Student: A phenylalanine on one of the target's helices is ringed by nonpolar side chains from the binder. What are these two proteins?

Tutor: The target is an N-acetyltransferase from Gammaproteobacteria, and the binder is a 74-residue minibinder. All structures here are computed, so every effect on binding is a prediction rather than a measurement.

Student: Then here is the target sequence: MIRPYHPTDSDALLDLWLRASLQAHDFVPETFWYEQLPAMRELYLPQAETLVLEEQGQVLGFASLHEQRLAALFVSPDAQGRGLGSQLLDETKRRRNRLELGVYRANTRAVAFYRAGGFVTLDETRDPHTGQPELTMCWSRQ

And the starting binder: MKSKIEVFLELQRAMISLFLELLEEGVDPEEIRKEIQAEMKGYEDNLEVRIYFKDYTFIFEFKDGELEVREEEN

Backbone model:
């Protein structure tokens, strides 16, 4: 079941975000993610439009929208490979006529996921400070 | 004018890009995990993150609507 975020979801959602981030970026220090929890709780969650995917009272994924941007899409590491990411993505498409996102070129799994979801690459830029290539991808309703 | 969410996400992306660049330059992933310490200050209009690695400090901050990254050596 996909439903709107409620403030009572914050602990479960941030735990999922932390676990998924640690899995996806295993070379990144844990302190980097932990230091961002206050900002996620106090700045991000109150201002984003967040959809929660829940099964039997357990949060298994979420997606967040801000304006026309898909700001986040995460699935619990324990629930991957079940099409839950696609279900969340489909629900975000019902709420917008156009979605944009940024994704590092090196994150080939995410790039493939969004391409399969009908996103196309609009642009590739390099971070002016680090030089890392980032893709801007877009989906539009036909 | 960037929203507070966009500022936060831009800072996060910039810091992850630093870690990816270190990896591409041949820094051992274990060294990145163990030797880097991160500190975030502020959380609304004045976000600043400091990344400590060896003799260097990388400072990420948002000033006047622009992300600035600078390096200090100790």
């Amino acid at each position: 079941m996909i439903r709107p975020y409620h403030p009572t979801d914050s602990d479960a959602l941030l735990d999922l975000w932390l676990r998924a981030s640690l899995q996806a970026h295993d070379f990144v220090p844990e302190t980097f993610w932990y230091e961002q929890l206050p900002a996620m709780r106090e700045l991000y969650l109150p201002q984003a439009e967040t959809l929660v995917l829940e099964e039997q009272g357990q949060v298994l994924g979420f997606a967040s929208l801000h304006e026309q941007r898909l700001a986040a899409l995460f699935v619990s590491p324990d629930a991957q490979g079940r099409g839950l990411g696609s279900q969340l993505l489909d629900e975000t498409k019902r709420r917008r006529n156009r979605l944009e996102l940024g994704v590092y070129r090196a994150n080939t799994r995410a790039v493939a996921f969004y391409r399969a979801g009908g996103f196309v690459t609009l642009d590739e830029t390099r971070d002016p400070h680090t030089g890392q290539p980032e893709l801007t991808m877009c989906w539009s309703r036909q | 004018m960037k929203s507070k969410i966009e500022v936060f996400l831009e800072l996060q992306r910039a810091m992850i890009s630093l870690f990816l660049e270190l990896l591409e330059e041949g820094v051992d992933p274990e060294e990145i995990r163990k030797e880097i310490q991160a500190e975030m200050k502020g959380y609304e209009d004045n976000l600043e993150v400091r990344i400590y690695f060896k003799d260097y400090t990388f400072i990420f901050e948002f000033k006047d609507g622009e992300l600035e990254v600078r390096e200090e050596e100790n």

How do they meet?

Tutor: The binder's first helix lies along the site, passing target Tyr44, Phe32 (your phenylalanine), Phe27 and Tyr104, with strands and a second helix adding contacts. Each variant mutates the best binder so far, which we call the parent.

Student: Binder Leu67, in the fourth strand, packs against target His129 and makes a backbone hydrogen bond to it. What does Leu67→Ala do?

Tutor: Predicted affinity decreases. The variant has no reliable pose, so its contacts are uncertain. Alanine keeps the backbone groups, which suggests that the leucine side chain helps hold the strand in place.

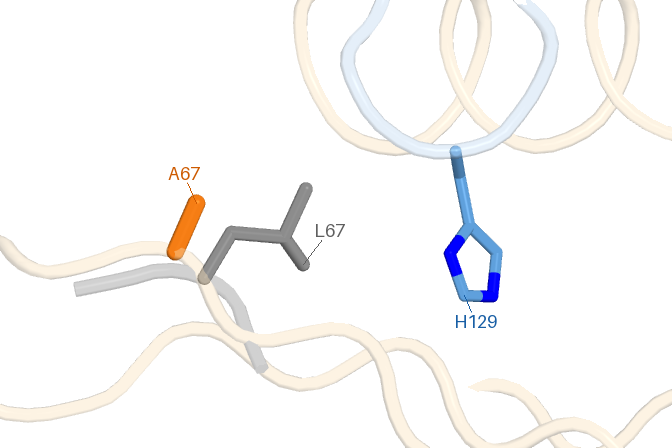
Binder Leu67→Ala near target His129, with the old side chain gray, the new one orange and target residues blue. Each close-up shows one of several predicted models, with close polar atoms joined by dashes; only those that persist from model to model count as bonds in the text.

Student: Ile5, in the first helix, touches target Tyr44, Gln47, Ala48 and His66. How about Ile5→Phe?

Tutor: It is predicted to be neutral, so the parent stays. The ring also reaches target Ala71, but binder Ser3 loses its hydrogen bond to target His66, and the two may offset each other.

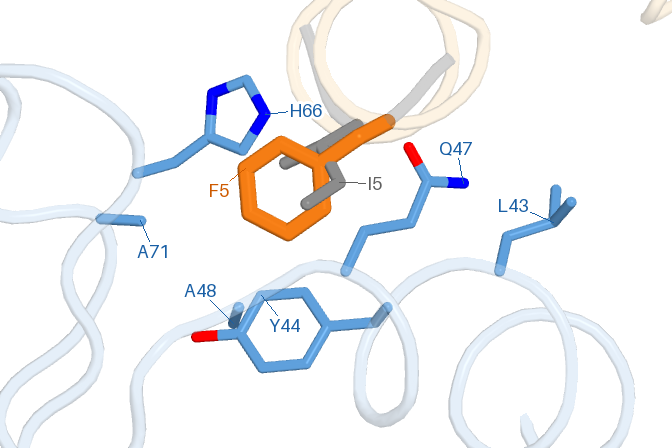
Ile5→Phe among target Tyr44, Gln47, Ala48, His66 and Ala71.

Student: Glu39, in the first strand, only grazes target Glu35. What happens with Glu39→Arg?

Tutor: Predicted affinity is essentially unchanged, and the mutation is set aside. Arginine is just as peripheral, probably too loosely placed for the opposite charge to matter.

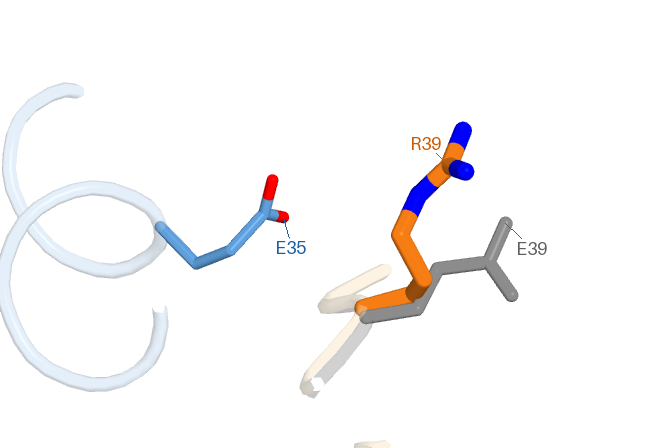
Glu39→Arg beside target Glu35.

Student: Leu18, in the first helix, has little contact with target Thr130. And Leu18→Phe?

Tutor: Predicted affinity increases, making this the new parent. The ring itself hardly meets Thr130, but binder Phe8, Ile16 and Ile32 gain packing on target Tyr44, His25 and Pro29, respectively. The effect may be indirect, through how the helix sits.

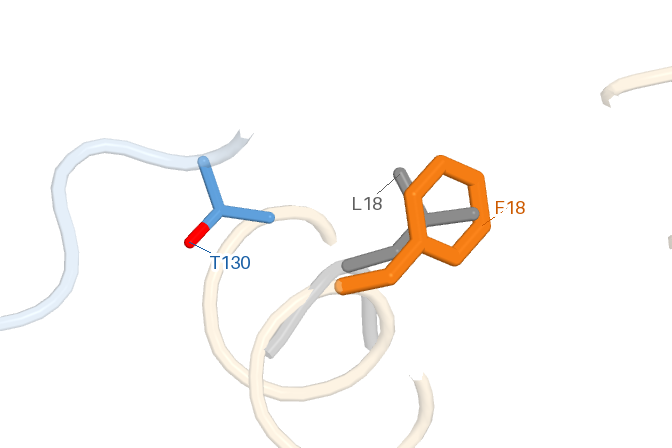
Leu18→Phe near target Thr130.

Student: In the same helix, Glu6 rests on target His66 near the like-charged Glu67, and Glu21 hydrogen-bonds to target Gln132. What about Glu6→His with Glu21→Ile?

Tutor: The pair is predicted to be deleterious. Neither replacement keeps a stable contact, and binder Ser17 loses contacts with target Tyr104, Thr130 and Gln132. Lost polar bonding could outweigh any relief from repulsion, though neither mutation is isolated.

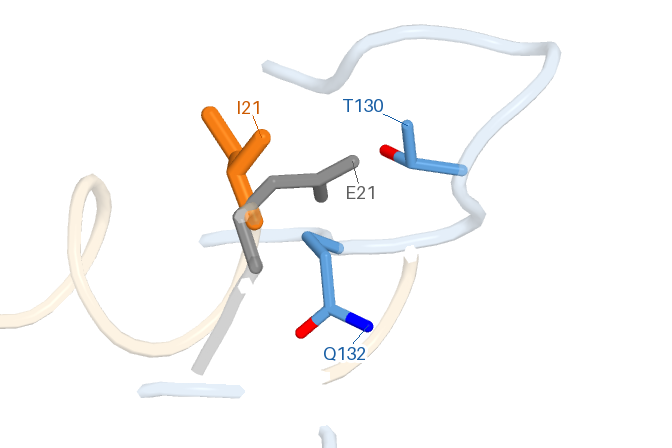
Glu21→Ile near target Thr130 and Gln132.

Student: Ile5 now touches target Tyr44, Ala48 and His66, while binder Ser17 packs on those three residues you just named and hydrogen-bonds to Thr130. Suppose we combine Ile5→Phe and Ser17→Thr?

Tutor: Predicted affinity is lower. Phe5 adds target Leu43, Gln47 and Ala71, while Thr17 shifts its hydrogen bond to target Tyr104 and leaves Gln132. Branched threonine may fit this helical position poorly, but it is not tried alone.

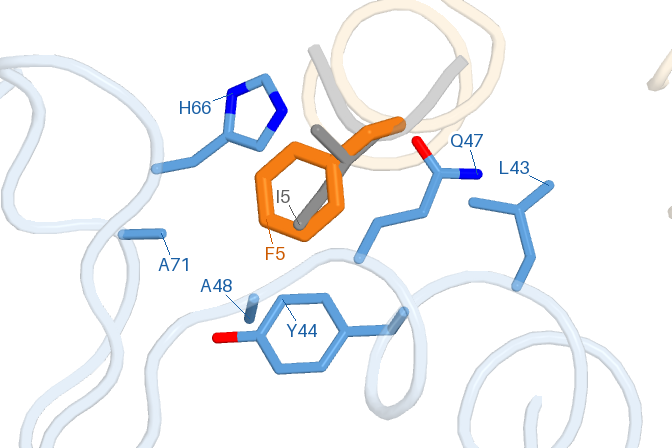
Ile5→Phe with target Leu43, Tyr44, Gln47, Ala48, His66 and Ala71.

Student: Binder Met40, in the first strand, packs on target Glu35 and Gln36, with a backbone hydrogen bond to Glu35. How does Met40→Thr fare?

Tutor: It is predicted to be deleterious. Threonine hydrogen-bonds to Gln36 but gives up the old contacts, and binder Gln12 loses its own bond to Gln36. A short polar side chain probably covers this surface less well.

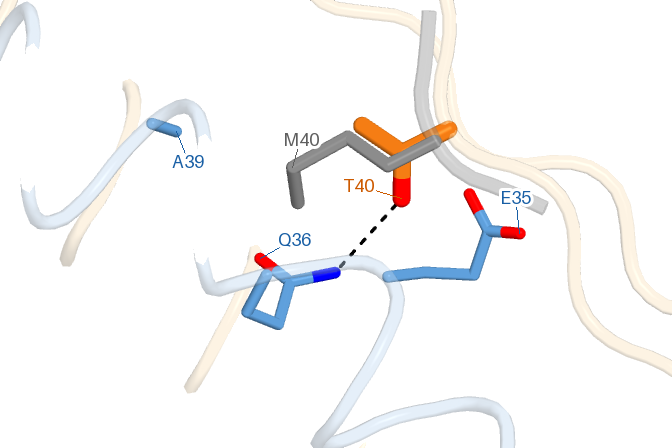
Met40→Thr by target Glu35, Gln36 and Ala39.

Student: Lys4, at the start of the first helix, leans on target Leu43. What follows from Lys4→Trp?

Tutor: Predicted affinity decreases. Tryptophan adds target Ala39 and Tyr44, but binder Phe8 loses the former and binder Leu9 the latter. The bulky ring seems to displace its neighbors.

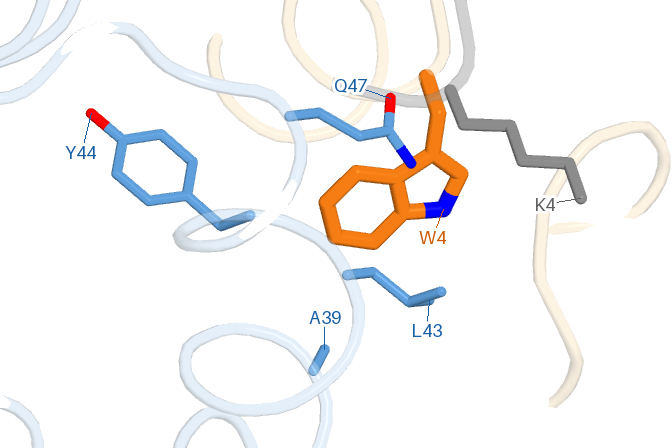
Lys4→Trp near target Ala39, Leu43, Tyr44 and Gln47.

Student: Binder Ser3, in a loop, brushes target His66, and Ile32, in the second helix, packs on target Pro29. What of Ser3→Gln plus Ile32→Phe?

Tutor: Predicted affinity is much lower. Gln3 finds no lasting partner, the new ring adds target Phe27, and binder Met40 loses its backbone bond to target Glu35. The ring may shift the binder, although either mutation could be responsible.

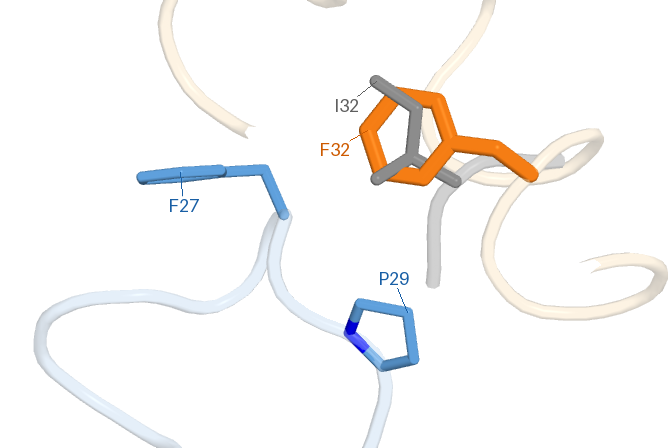
Ile32→Phe beside target Phe27 and Pro29.

Student: With Glu21 bonded to target Gln132 and Ile32 against target Pro29, what do Glu21→Lys and Ile32→Leu do together?

Tutor: They are predicted to be deleterious. Lysine rests on target Thr130 without the Gln132 bond, and leucine only skims target Phe27 and Pro29. Either loss could account for it.

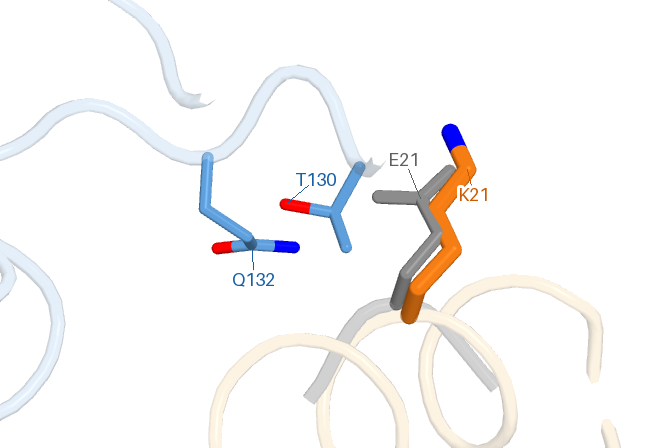
Glu21→Lys near target Thr130 and Gln132.

Student: Ile5 still meets target Tyr44, Ala48 and His66, and binder Met40 meets target Glu35 and Gln36. What about Ile5→Phe with Met40→Phe?

Tutor: Predicted affinity is higher, and both mutations enter the parent. Phe5 adds target Gln47 and Ala71. Phe40 loses the backbone bond but keeps the packing and reaches target Phe32, while binder Phe8 gains target Leu43. Broader nonpolar burial is a plausible reason, though this variant cannot divide the credit.

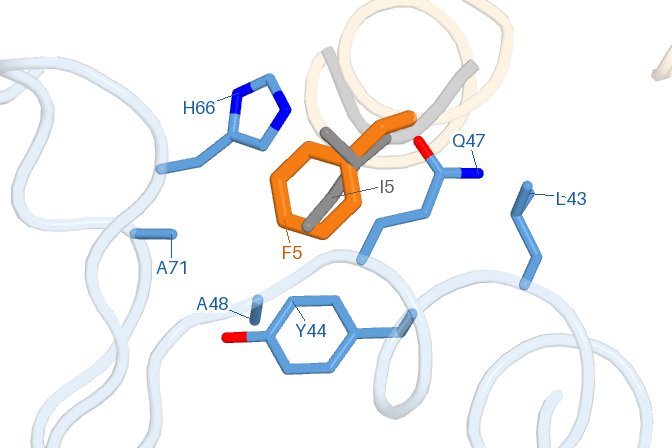
Ile5→Phe amid target Leu43, Tyr44, Gln47, Ala48, His66 and Ala71.

Student: Ser17 now packs on target Tyr104 and Gln132 and hydrogen-bonds to Thr130. Does Ser17→Ala matter?

Tutor: It is predicted to be neutral, and serine stays. Alanine packs on Thr130 and Gln132, and binder Glu21 gains contact with Thr130. The hydroxyl appears dispensable if the side chain remains small.

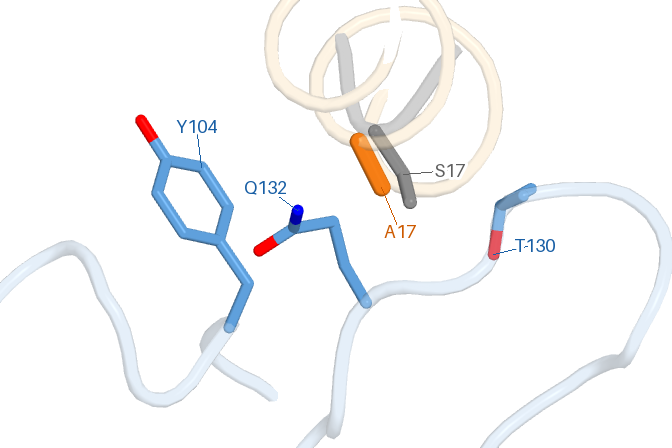
Ser17→Ala among target Tyr104, Thr130 and Gln132.

Student: Phe5 contacts target Tyr44, Gln47, Ala48, His66 and Ala71. What happens with Phe5→His?

Tutor: Predicted affinity decreases sharply. Histidine hydrogen-bonds to His66 but loses both alanines, and binder Phe8 and Leu9 lose target Leu43 and Ala71, respectively. A smaller, polar ring probably suits this partly nonpolar pocket poorly.

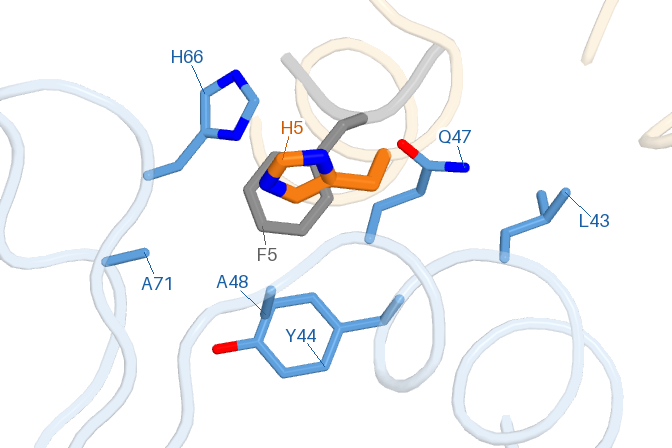
Phe5→His near target Tyr44, Gln47, Ala48, His66 and Ala71.

Student: Binder Leu47, in the second strand, scarcely reaches target Leu43. And Leu47→Tyr?

Tutor: That is predicted to be beneficial, and it becomes the parent. Tyrosine packs on target Ala39 and Leu43, although binder Tyr43 loses target Pro38, Ala39 and Glu42. The longer side chain likely bridges a gap to this helix.

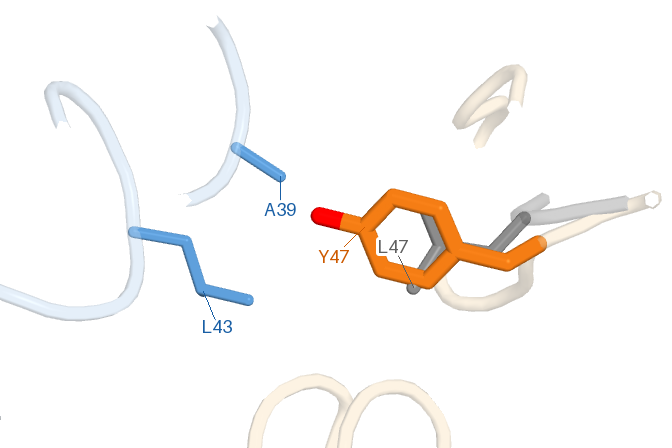
Leu47→Tyr beside target Ala39 and Leu43.

Student: Arg33, in the second helix, packs on target Asp26 and holds target Glu30 by a salt bridge and a backbone hydrogen bond. Ile36, in the following loop, touches target Pro29. What about Arg33→Asn with Ile36→Met?

Tutor: Predicted affinity is far lower. Methionine keeps Pro29, but asparagine makes only glancing contact with Pro29 and Glu30, and binder Ile16 and Leu20 lose target Tyr104. Losing arginine's charge and reach is a likely cause, though it is not isolated.

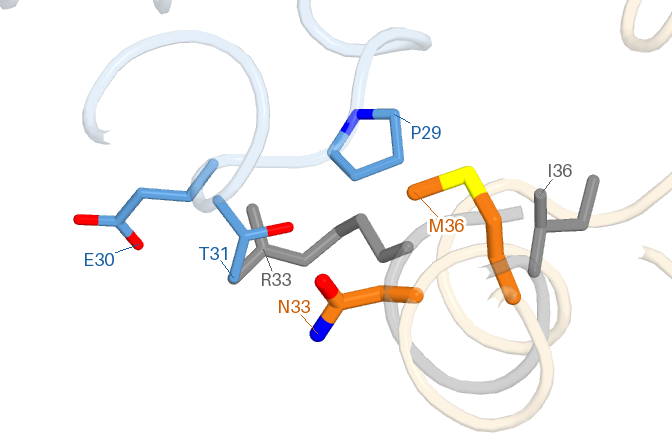
Arg33→Asn and Ile36→Met near target Pro29, Glu30 and Thr31, with the old binder superimposed on the new pose.

Student: Glu6 sits near target Glu67, and Tyr47 packs on target Ala39 and Leu43. How do Glu6→Arg and Tyr47→Trp fare together?

Tutor: They are predicted to be strongly deleterious. Arginine trades one like-charged neighbor for another, target Arg69. Tryptophan keeps the same partners, while binder Phe8 and Ile16 lose target Tyr44 and Phe27, respectively. Repulsion, excess bulk or both may be at work.

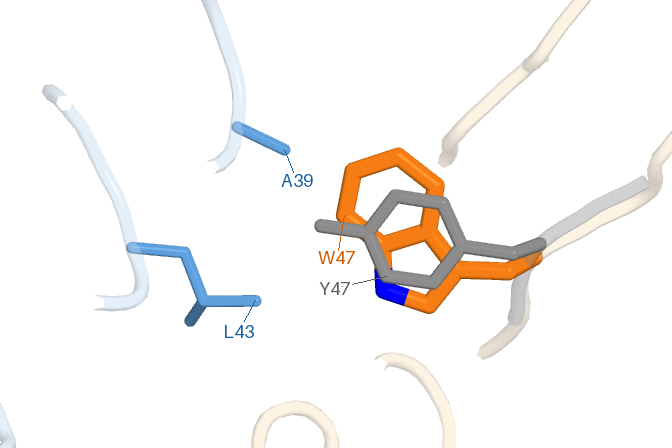
Tyr47→Trp by target Ala39 and Leu43.

Student: Phe5 still spans target Tyr44, Gln47, Ala48, His66 and Ala71. What does Phe5→Ile do in this parent?

Tutor: Predicted affinity is much lower, so phenylalanine stays. Isoleucine loses Gln47 and Ala71, and binder Tyr47 loses target Ala39. Since these two side chains are about equivalent in the starting binder, the ring's value seems to depend on the other mutations.

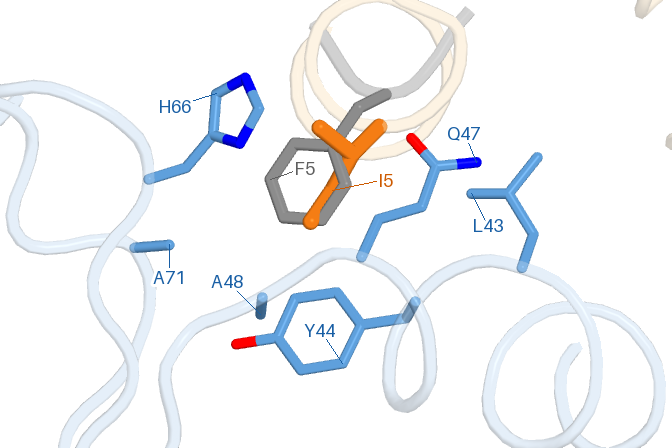
Phe5→Ile among target Tyr44, Gln47, Ala48, His66 and Ala71.

Student: Which design is best overall?

Tutor: The one carrying Ile5→Phe, Leu18→Phe, Met40→Phe and Leu47→Tyr. Its interface is modeled confidently, and its predicted affinity is far higher than the starting binder's.

Its sequence is: MKSKFEVFLELQRAMISFFLELLEEGVDPEEIRKEIQAEFKGYEDNYEVRIYFKDYTFIFEFKDGELEVREEEN

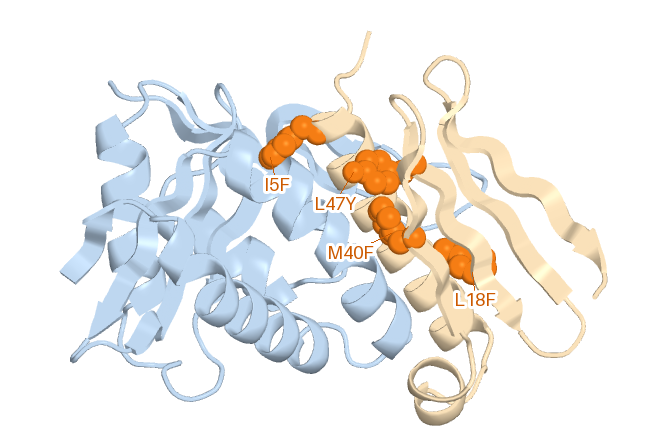
The final complex, with the target pale blue, the binder pale orange and the side chains that differ from the start as orange spheres.

Student: So what does this target want from a binder?

Tutor: The predictions favor a largely nonpolar helix face. Binder Phe5 fills the pocket by target Tyr44 and His66, next to binder Phe8 and Leu9, while binder Ile16, Phe19 and Leu20 cover target Phe27. They also favor binder Phe40, introduced with Phe5, against target Phe32, binder Tyr47 against target Leu43, leucine at 67 against target His129, and phenylalanine at 18 despite its slight contact.

At the edges, they favor a small residue at binder position 17 and, on evidence from paired mutations only, keeping Glu21 for target Gln132, Ile32 for target Pro29 and Arg33 for target Glu30. They disfavor histidine at 5, isoleucine there in the final design, threonine at 40, tryptophan at 4, and arginine at 6 combined with tryptophan at 47. Added bulk tends to be favored where it reaches new surface while leaving the first helix's packing intact.